# Side-chain swaps in a minibinder against a Rhodospirillales response regulator

The target is a two-component response regulator from Rhodospirillales, possibly just one domain of it.

Target sequence: MAGPARIMVIEDEPLIAMGIQMMLEGLGHEVPAVVDCAADAVAAAARERFDLVLADVRLKGDEDGIHAVERILALQPVAVLFLTGNPDELRLRGFDHMPVLAKPFVPASLERALKRLLAPI

Starting binder: NELEELDIELTPEEKELKKQLFPRFADLYKKIDWSDEEFARRIVKAYTTLFGSDDPKERKRLYRFFSKIASDFIEEVKKQ

Every structure and binding outcome here is a computed prediction, with no measurement behind it.

## Phe25→Asn

Phe25, in the binder's second helix, rests against the target's Leu15 and Met18. With the starting design as our reference, Phe25→Asn sharply lowers predicted affinity. The model finds no convincing docked arrangement, probably because a small, polar amide cannot replace a broad ring against these greasy side chains.

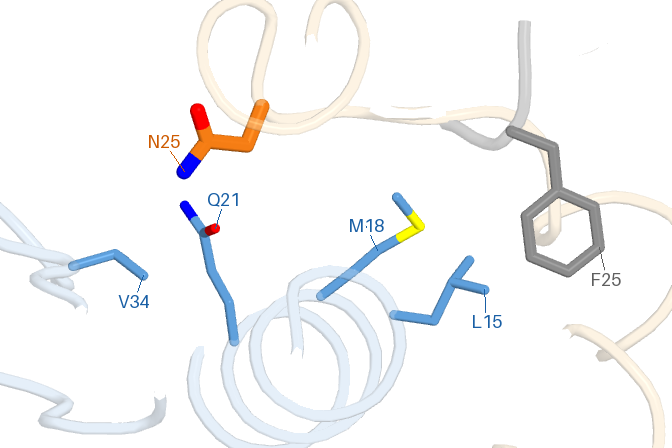
Phe25→Asn laid onto the earlier design's pose near target Leu15, Met18, Gln21 and Val34, with the old side chain gray, the new one orange and target residues blue. Dashes in these pictures mark polar contacts in a single prediction; only those that persist from model to model count as bonds in the text.

## Leu28→Asp

One turn along, binder Leu28 touches the target's Pro14, Leu15 and Met18. Leu28→Asp is expected to weaken binding greatly. This candidate also lacks a reliable pose. Burying aspartate here would strip water from its charge and offer no partner in return, a likely cause.

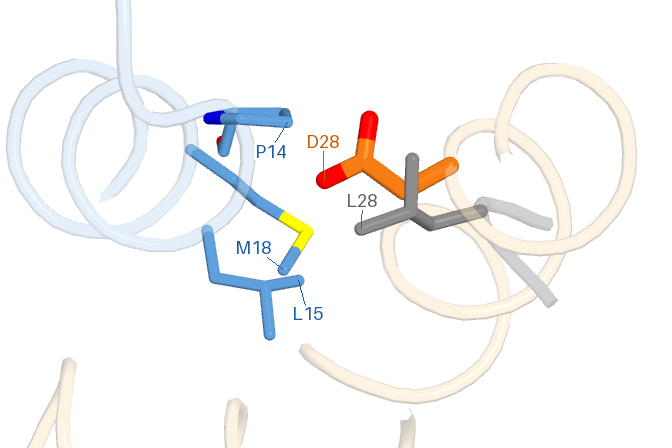
Leu28→Asp beside target Pro14, Leu15 and Met18.

## Tyr47→Asp

Tyr47, in the binder's third helix, lies against target Leu15 and Gly19 and hydrogen-bonds to the Leu15 backbone. In the model, Tyr47→Asp makes for a much worse binder. No trustworthy complex emerges. The swap presumably hurts by trading nonpolar bulk for a short, charged group on an oily surface.

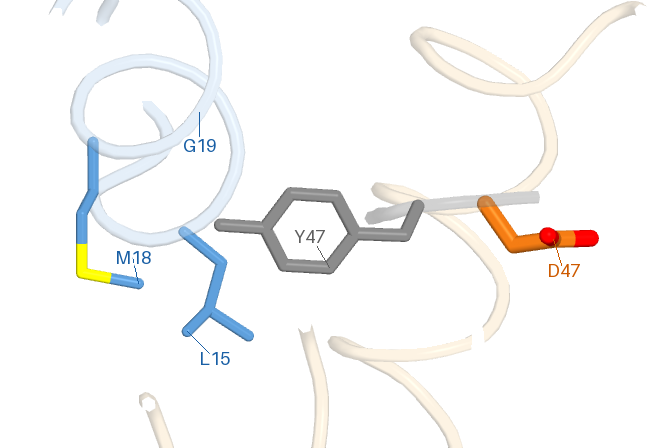
Tyr47→Asp with target Leu15, Met18 and Gly19.

## Gly52→Val

Gly52, in the loop after the binder's third helix, only grazes the target's Pro104, Phe105 and Val106. The binder bearing Gly52→Val is predicted to stick far worse than the reference. Its placement becomes uncertain. Glycine allows close approaches and backbone angles that branched valine resists, and this loop may need either.

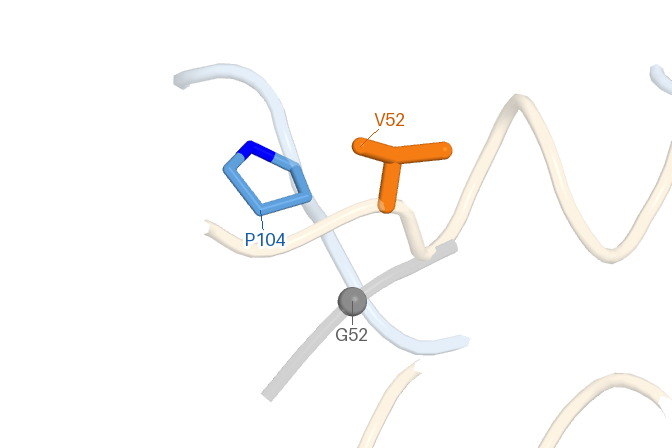
Gly52→Val next to target Pro104.

## Arg42→Ile

Binder Arg42, in the third helix, forms a salt bridge with the target's Glu13. The Arg42→Ile variant, modelled with the target, appears to be a much weaker binder. It has no dependable pose, so we cannot pin the loss on the salt bridge. A stiff, branched hydrophobe may simply suit this polar spot poorly.

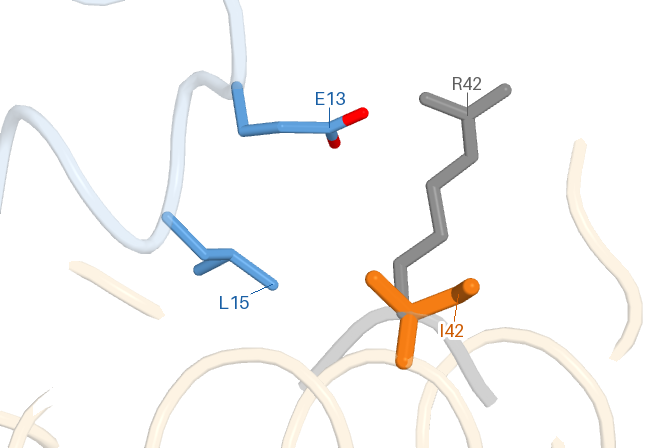
Arg42→Ile near target Glu13 and Leu15.

## Phe51→Tyr

Just past the third helix, binder Phe51 leans on the target's Met23 and Pro107. Honestly, the Phe51→Tyr mutant looks like an improvement in predicted binding, and it becomes the reference. Tyrosine keeps the same partners, so the contacts don't explain the gain. Perhaps its hydroxyl suits a partly exposed position while the ring goes on packing.

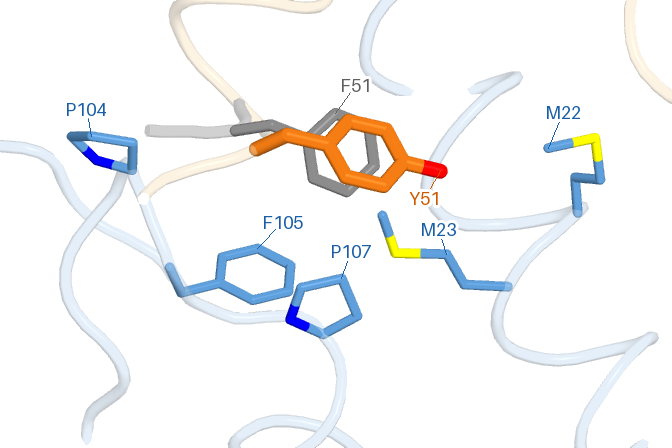
Phe51→Tyr among target Met22, Met23, Pro104, Phe105 and Pro107.

## Thr49→Ala

Thr49, late in the binder's third helix, contacts target Ile16. Measured against the reference in the model, Thr49→Ala cuts predicted affinity steeply. Alanine merely brushes target Pro104 and Phe105. Binder Leu50 loses touch with target Ile20, and both Leu50 and Gly52 lose backbone hydrogen bonds to target Phe105. Threonine seems to brace this whole stretch in position.

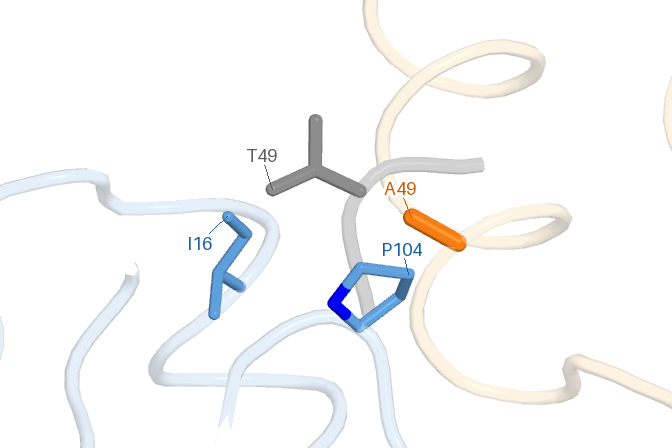
Thr49→Ala with target Ile16 and Pro104.

## Ser53→Ala

Ser53, in the binder's loop, makes only glancing contact with target Val106. Ser53→Ala is expected to improve binding, and it joins Tyr51 in the reference. Alanine's contact is just as faint, leaving the gain unexplained. Dropping a hydroxyl beside a nonpolar valine could help, as could a change in the loop's preferred shape.

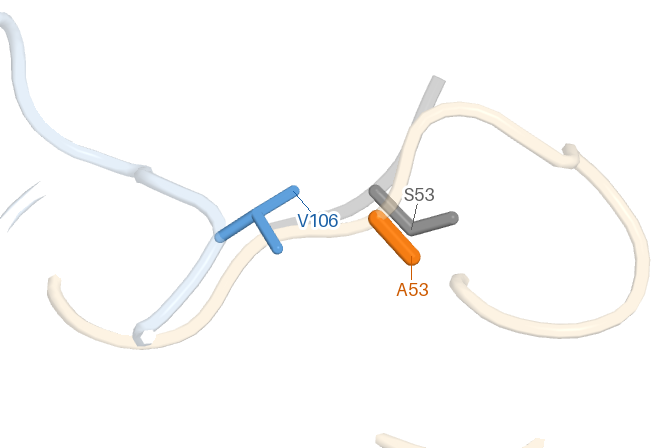
Ser53→Ala beside target Val106.

## Arg24→Tyr

From the binder's second helix, Arg24 lies across target Met18 and Met22 and forms a salt bridge with target Glu25. Arg24→Tyr makes for a far worse binder by prediction. The model cannot settle on a complex. Arginine offers a flexible carbon stalk for the methionines and a charged tip for the glutamate, a combination that rigid, neutral tyrosine probably cannot imitate.

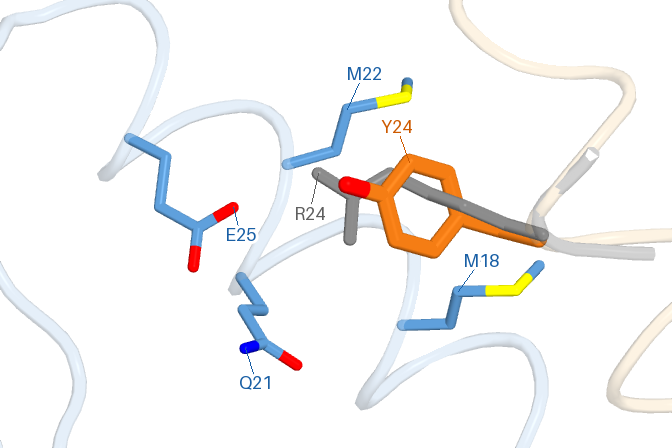
Arg24→Tyr laid onto the earlier design's pose, with target Met18, Gln21, Met22 and Glu25.

## Ala46→Ser

Ala46, in the binder's third helix, nestles against target Leu15 and Ile16. The binder carrying Ala46→Ser is computed to stick worse than the reference. Serine keeps both contacts and adds a hydrogen bond to target Glu13, but binder Leu50 loses its backbone bond to target Phe105. The new bond apparently fails to pay for disturbing a snug, nonpolar fit.

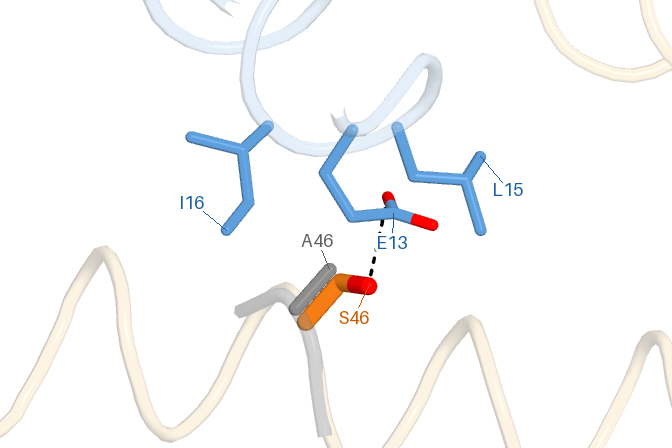
Ala46→Ser with target Glu13, Leu15 and Ile16.

## Phe25→Met

This candidate returns to binder Phe25, whose ring covers target Leu15 and Met18. Modelled in the complex, the Phe25→Met variant comes out as a far weaker binder. Methionine reaches Met18 but loses Leu15. Taken with the asparagine result, this suggests that greasiness is not enough and the ring's breadth matters.

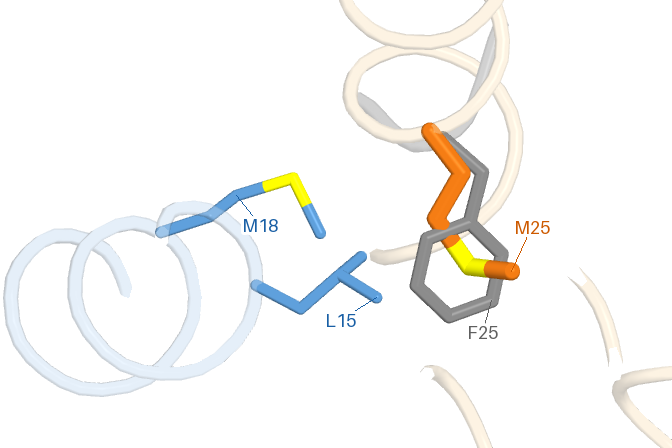
Phe25→Met beside target Leu15 and Met18.

## Tyr47→Met

In the current reference, binder Tyr47 packs against target Leu15 and Gly19 and hydrogen-bonds to the backbone of both. The Tyr47→Met mutant looks like a step forward in predicted binding, and it becomes the reference, with Tyr51 and Ala53 retained.

Methionine keeps only the Leu15 packing, but new contacts appear elsewhere: binder Leu21 meets target Met18, binder Ile32 meets target Pro14, and binder Thr49 meets target Lys103. A slimmer, flexible side chain may let the surrounding surfaces settle together. The hydrogen bonds look dispensable, so aspartate's trouble more likely lay in its charge and short reach.

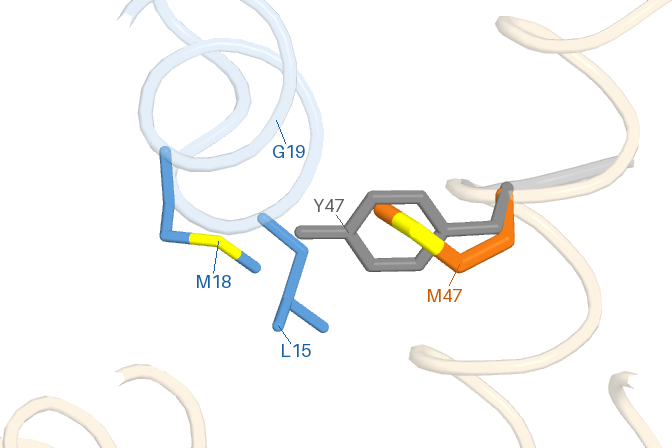
Tyr47→Met with target Leu15, Met18 and Gly19.

## Leu50→Tyr

At the end of the binder's third helix, Leu50 fits among target Gly19, Ile20, Met23 and Phe105, and its backbone hydrogen-bonds to that of Phe105. Relative to the reference, Leu50→Tyr lowers predicted affinity by a wide margin.

Tyrosine picks up target Ile16 but loses Gly19 and the backbone bond. Binder Met47 gains target Met18, while binder Leu21, Ile32 and Thr49 lose target Met18, Pro14 and Ile16, respectively. The larger side chain seems to lever the binder out of position.

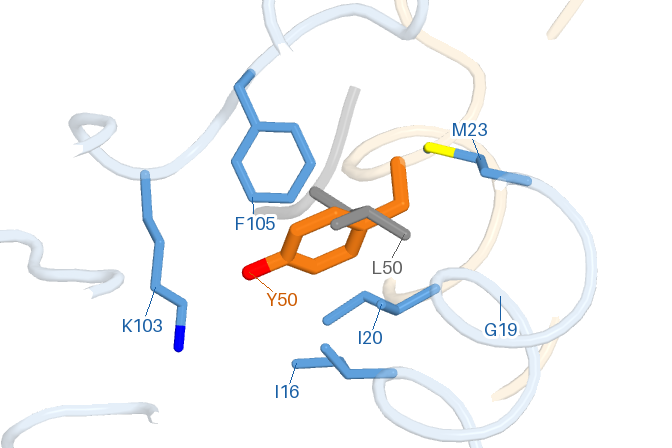
Leu50→Tyr among target Ile16, Gly19, Ile20, Met23, Lys103 and Phe105.

## Leu21→Asp

Leu21, in the binder's second helix, now touches the target's Met18 and Met22. Leu21→Asp is expected to weaken binding severely. No credible pose remains. As at binder position 28, the likely problem is a carboxylate pressed against side chains that cannot satisfy its charge.

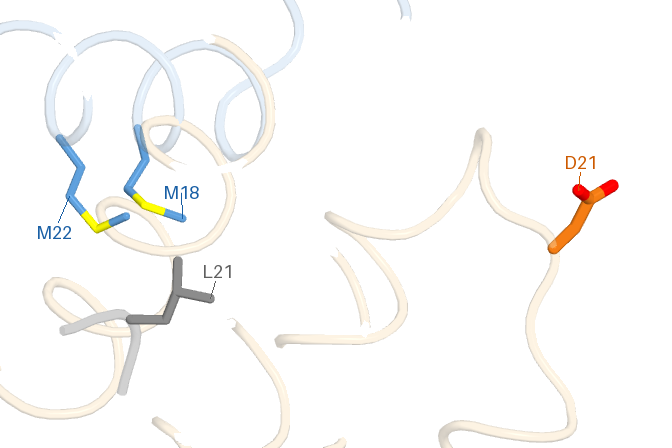
Leu21→Asp laid onto the earlier design's pose beside target Met18 and Met22.

## Arg42→Glu

This swap reverses the charge of binder Arg42, the salt-bridge partner of target Glu13. Against the target, Arg42→Glu makes for an essentially unchanged binder in the prediction, so the reference keeps arginine.

The new glutamate sits close to Glu13, like charge beside like charge, and the contacts don't explain why that is tolerated. The salt bridge appears optional. A flexible, polar, helix-friendly residue may be what counts, which would fit the isoleucine result, though that swap was made in an earlier design.

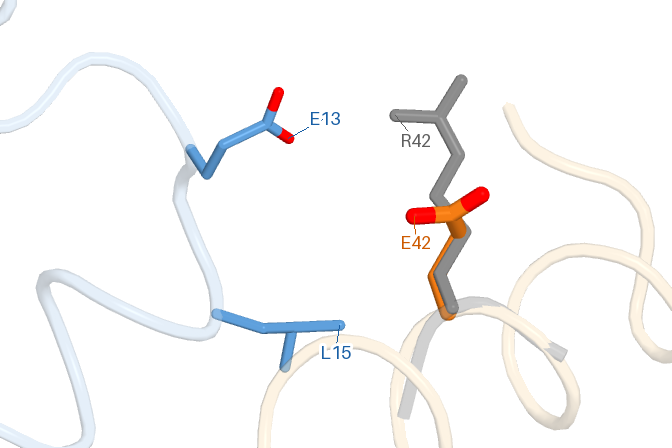
Arg42→Glu near target Glu13 and Leu15.

## Ile43→Leu

Next door in the third helix, binder Ile43 rests on target Leu15. The binder with Ile43→Leu is predicted to stick about as well as the reference, which stays as it is. Leucine only skims Leu15, suggesting that this particular contact contributes little, at least when a similar hydrophobe fills the space.

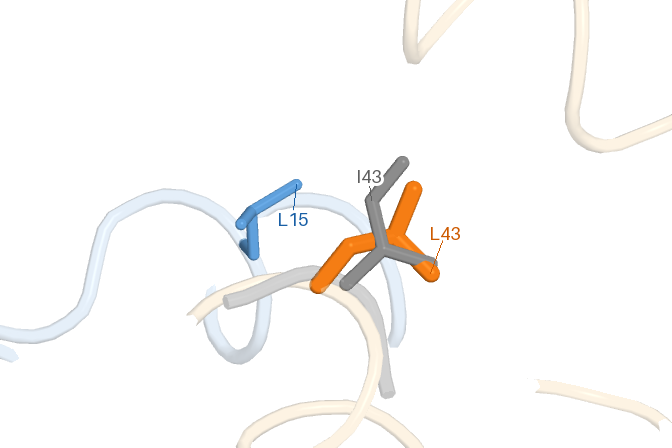
Ile43→Leu beside target Leu15.

## Ala46→Pro

Binder Ala46 presents its methyl group to target Leu15 and Ile16. The modelled Ala46→Pro variant is seemingly a much weaker binder.

Proline keeps those partners and adds target Glu13. Binder Met47 gains target Met18, but binder Leu21 and Leu28 both lose it, and binder Thr49 loses target Ile16. Proline lacks the backbone NH a helix relies on and probably distorts this one. With serine also unfavorable, the site seems to prefer a small, nonpolar helix former.

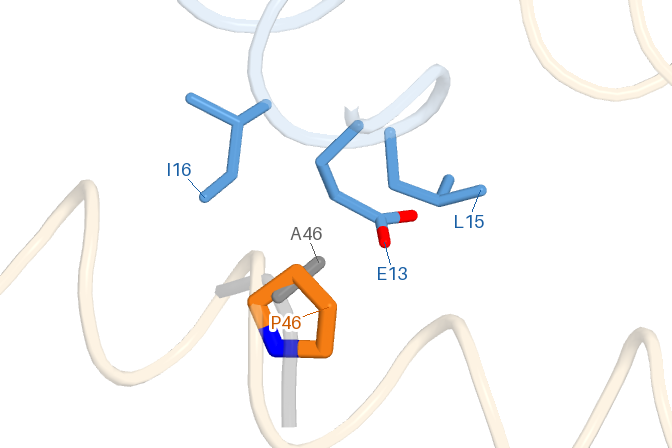
Ala46→Pro with target Glu13, Leu15 and Ile16.

## Leu50→Phe

Binder Leu50 occupies the hollow lined by target Gly19, Ile20, Met23 and Phe105, with a backbone hydrogen bond to Phe105. Frankly, the Leu50→Phe mutant looks like a step backward in predicted binding, and the reference stands.

Phenylalanine retains the packing partners and adds target Ile16, yet the backbone bond goes. Binder Ala46 gains target Glu13 and binder Met47 gains target Met18, while binder Leu21 loses Met18 and binder Thr49 loses target Ile16 and Lys103. Both aromatic swaps break the same bond, suggesting that a ring is too bulky here. Tyrosine's hydroxyl may account for its steeper decline.

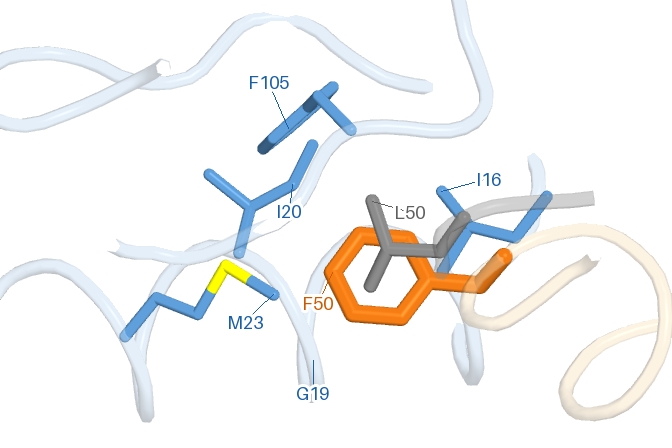
Leu50→Phe among target Ile16, Gly19, Ile20, Met23 and Phe105.

## The resulting design

The best design overall combines Tyr47→Met, Phe51→Tyr and Ser53→Ala. It has a confidently modelled interface and is predicted to bind far better than the starting binder.

Final binder: NELEELDIELTPEEKELKKQLFPRFADLYKKIDWSDEEFARRIVKAMTTLYGADDPKERKRLYRFFSKIASDFIEEVKKQ

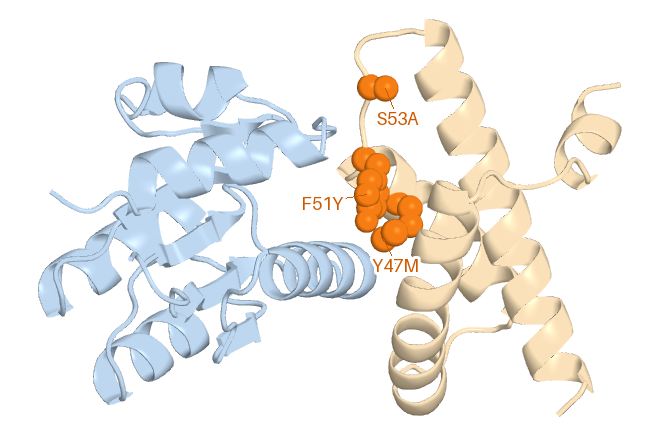
The whole final complex, with the target pale blue, the binder pale orange and the side chains that differ from the start as orange spheres.

## What this target wants from a binder

The predictions favor nonpolar cover for the target's helical patch from Pro14 to Met23. On the binder's second helix, that means leucines at 21 and 28 and a broad phenylalanine ring at 25, with Arg24 spanning the target's methionines to reach its Glu25.

On the binder's third helix, fit seems to count for more than size. The models prefer small Ala46, flexible Met47, Thr49 as a brace, and leucine over an aromatic at 50. In the binder's following loop they favor Tyr51, Gly52 and Ala53, with the backbones of Leu50 and Gly52 hydrogen-bonded to target Phe105. There is some latitude at binder position 42, which accepts arginine or glutamate, and at 43, which accepts isoleucine or leucine.

The predictions argue against aspartate or asparagine facing the greasy patch, proline within the third helix, and branched hydrophobes at binder positions 42 and 52. They also discourage adding a local contact or hydrogen bond at the cost of the backbone pairing with target Phe105.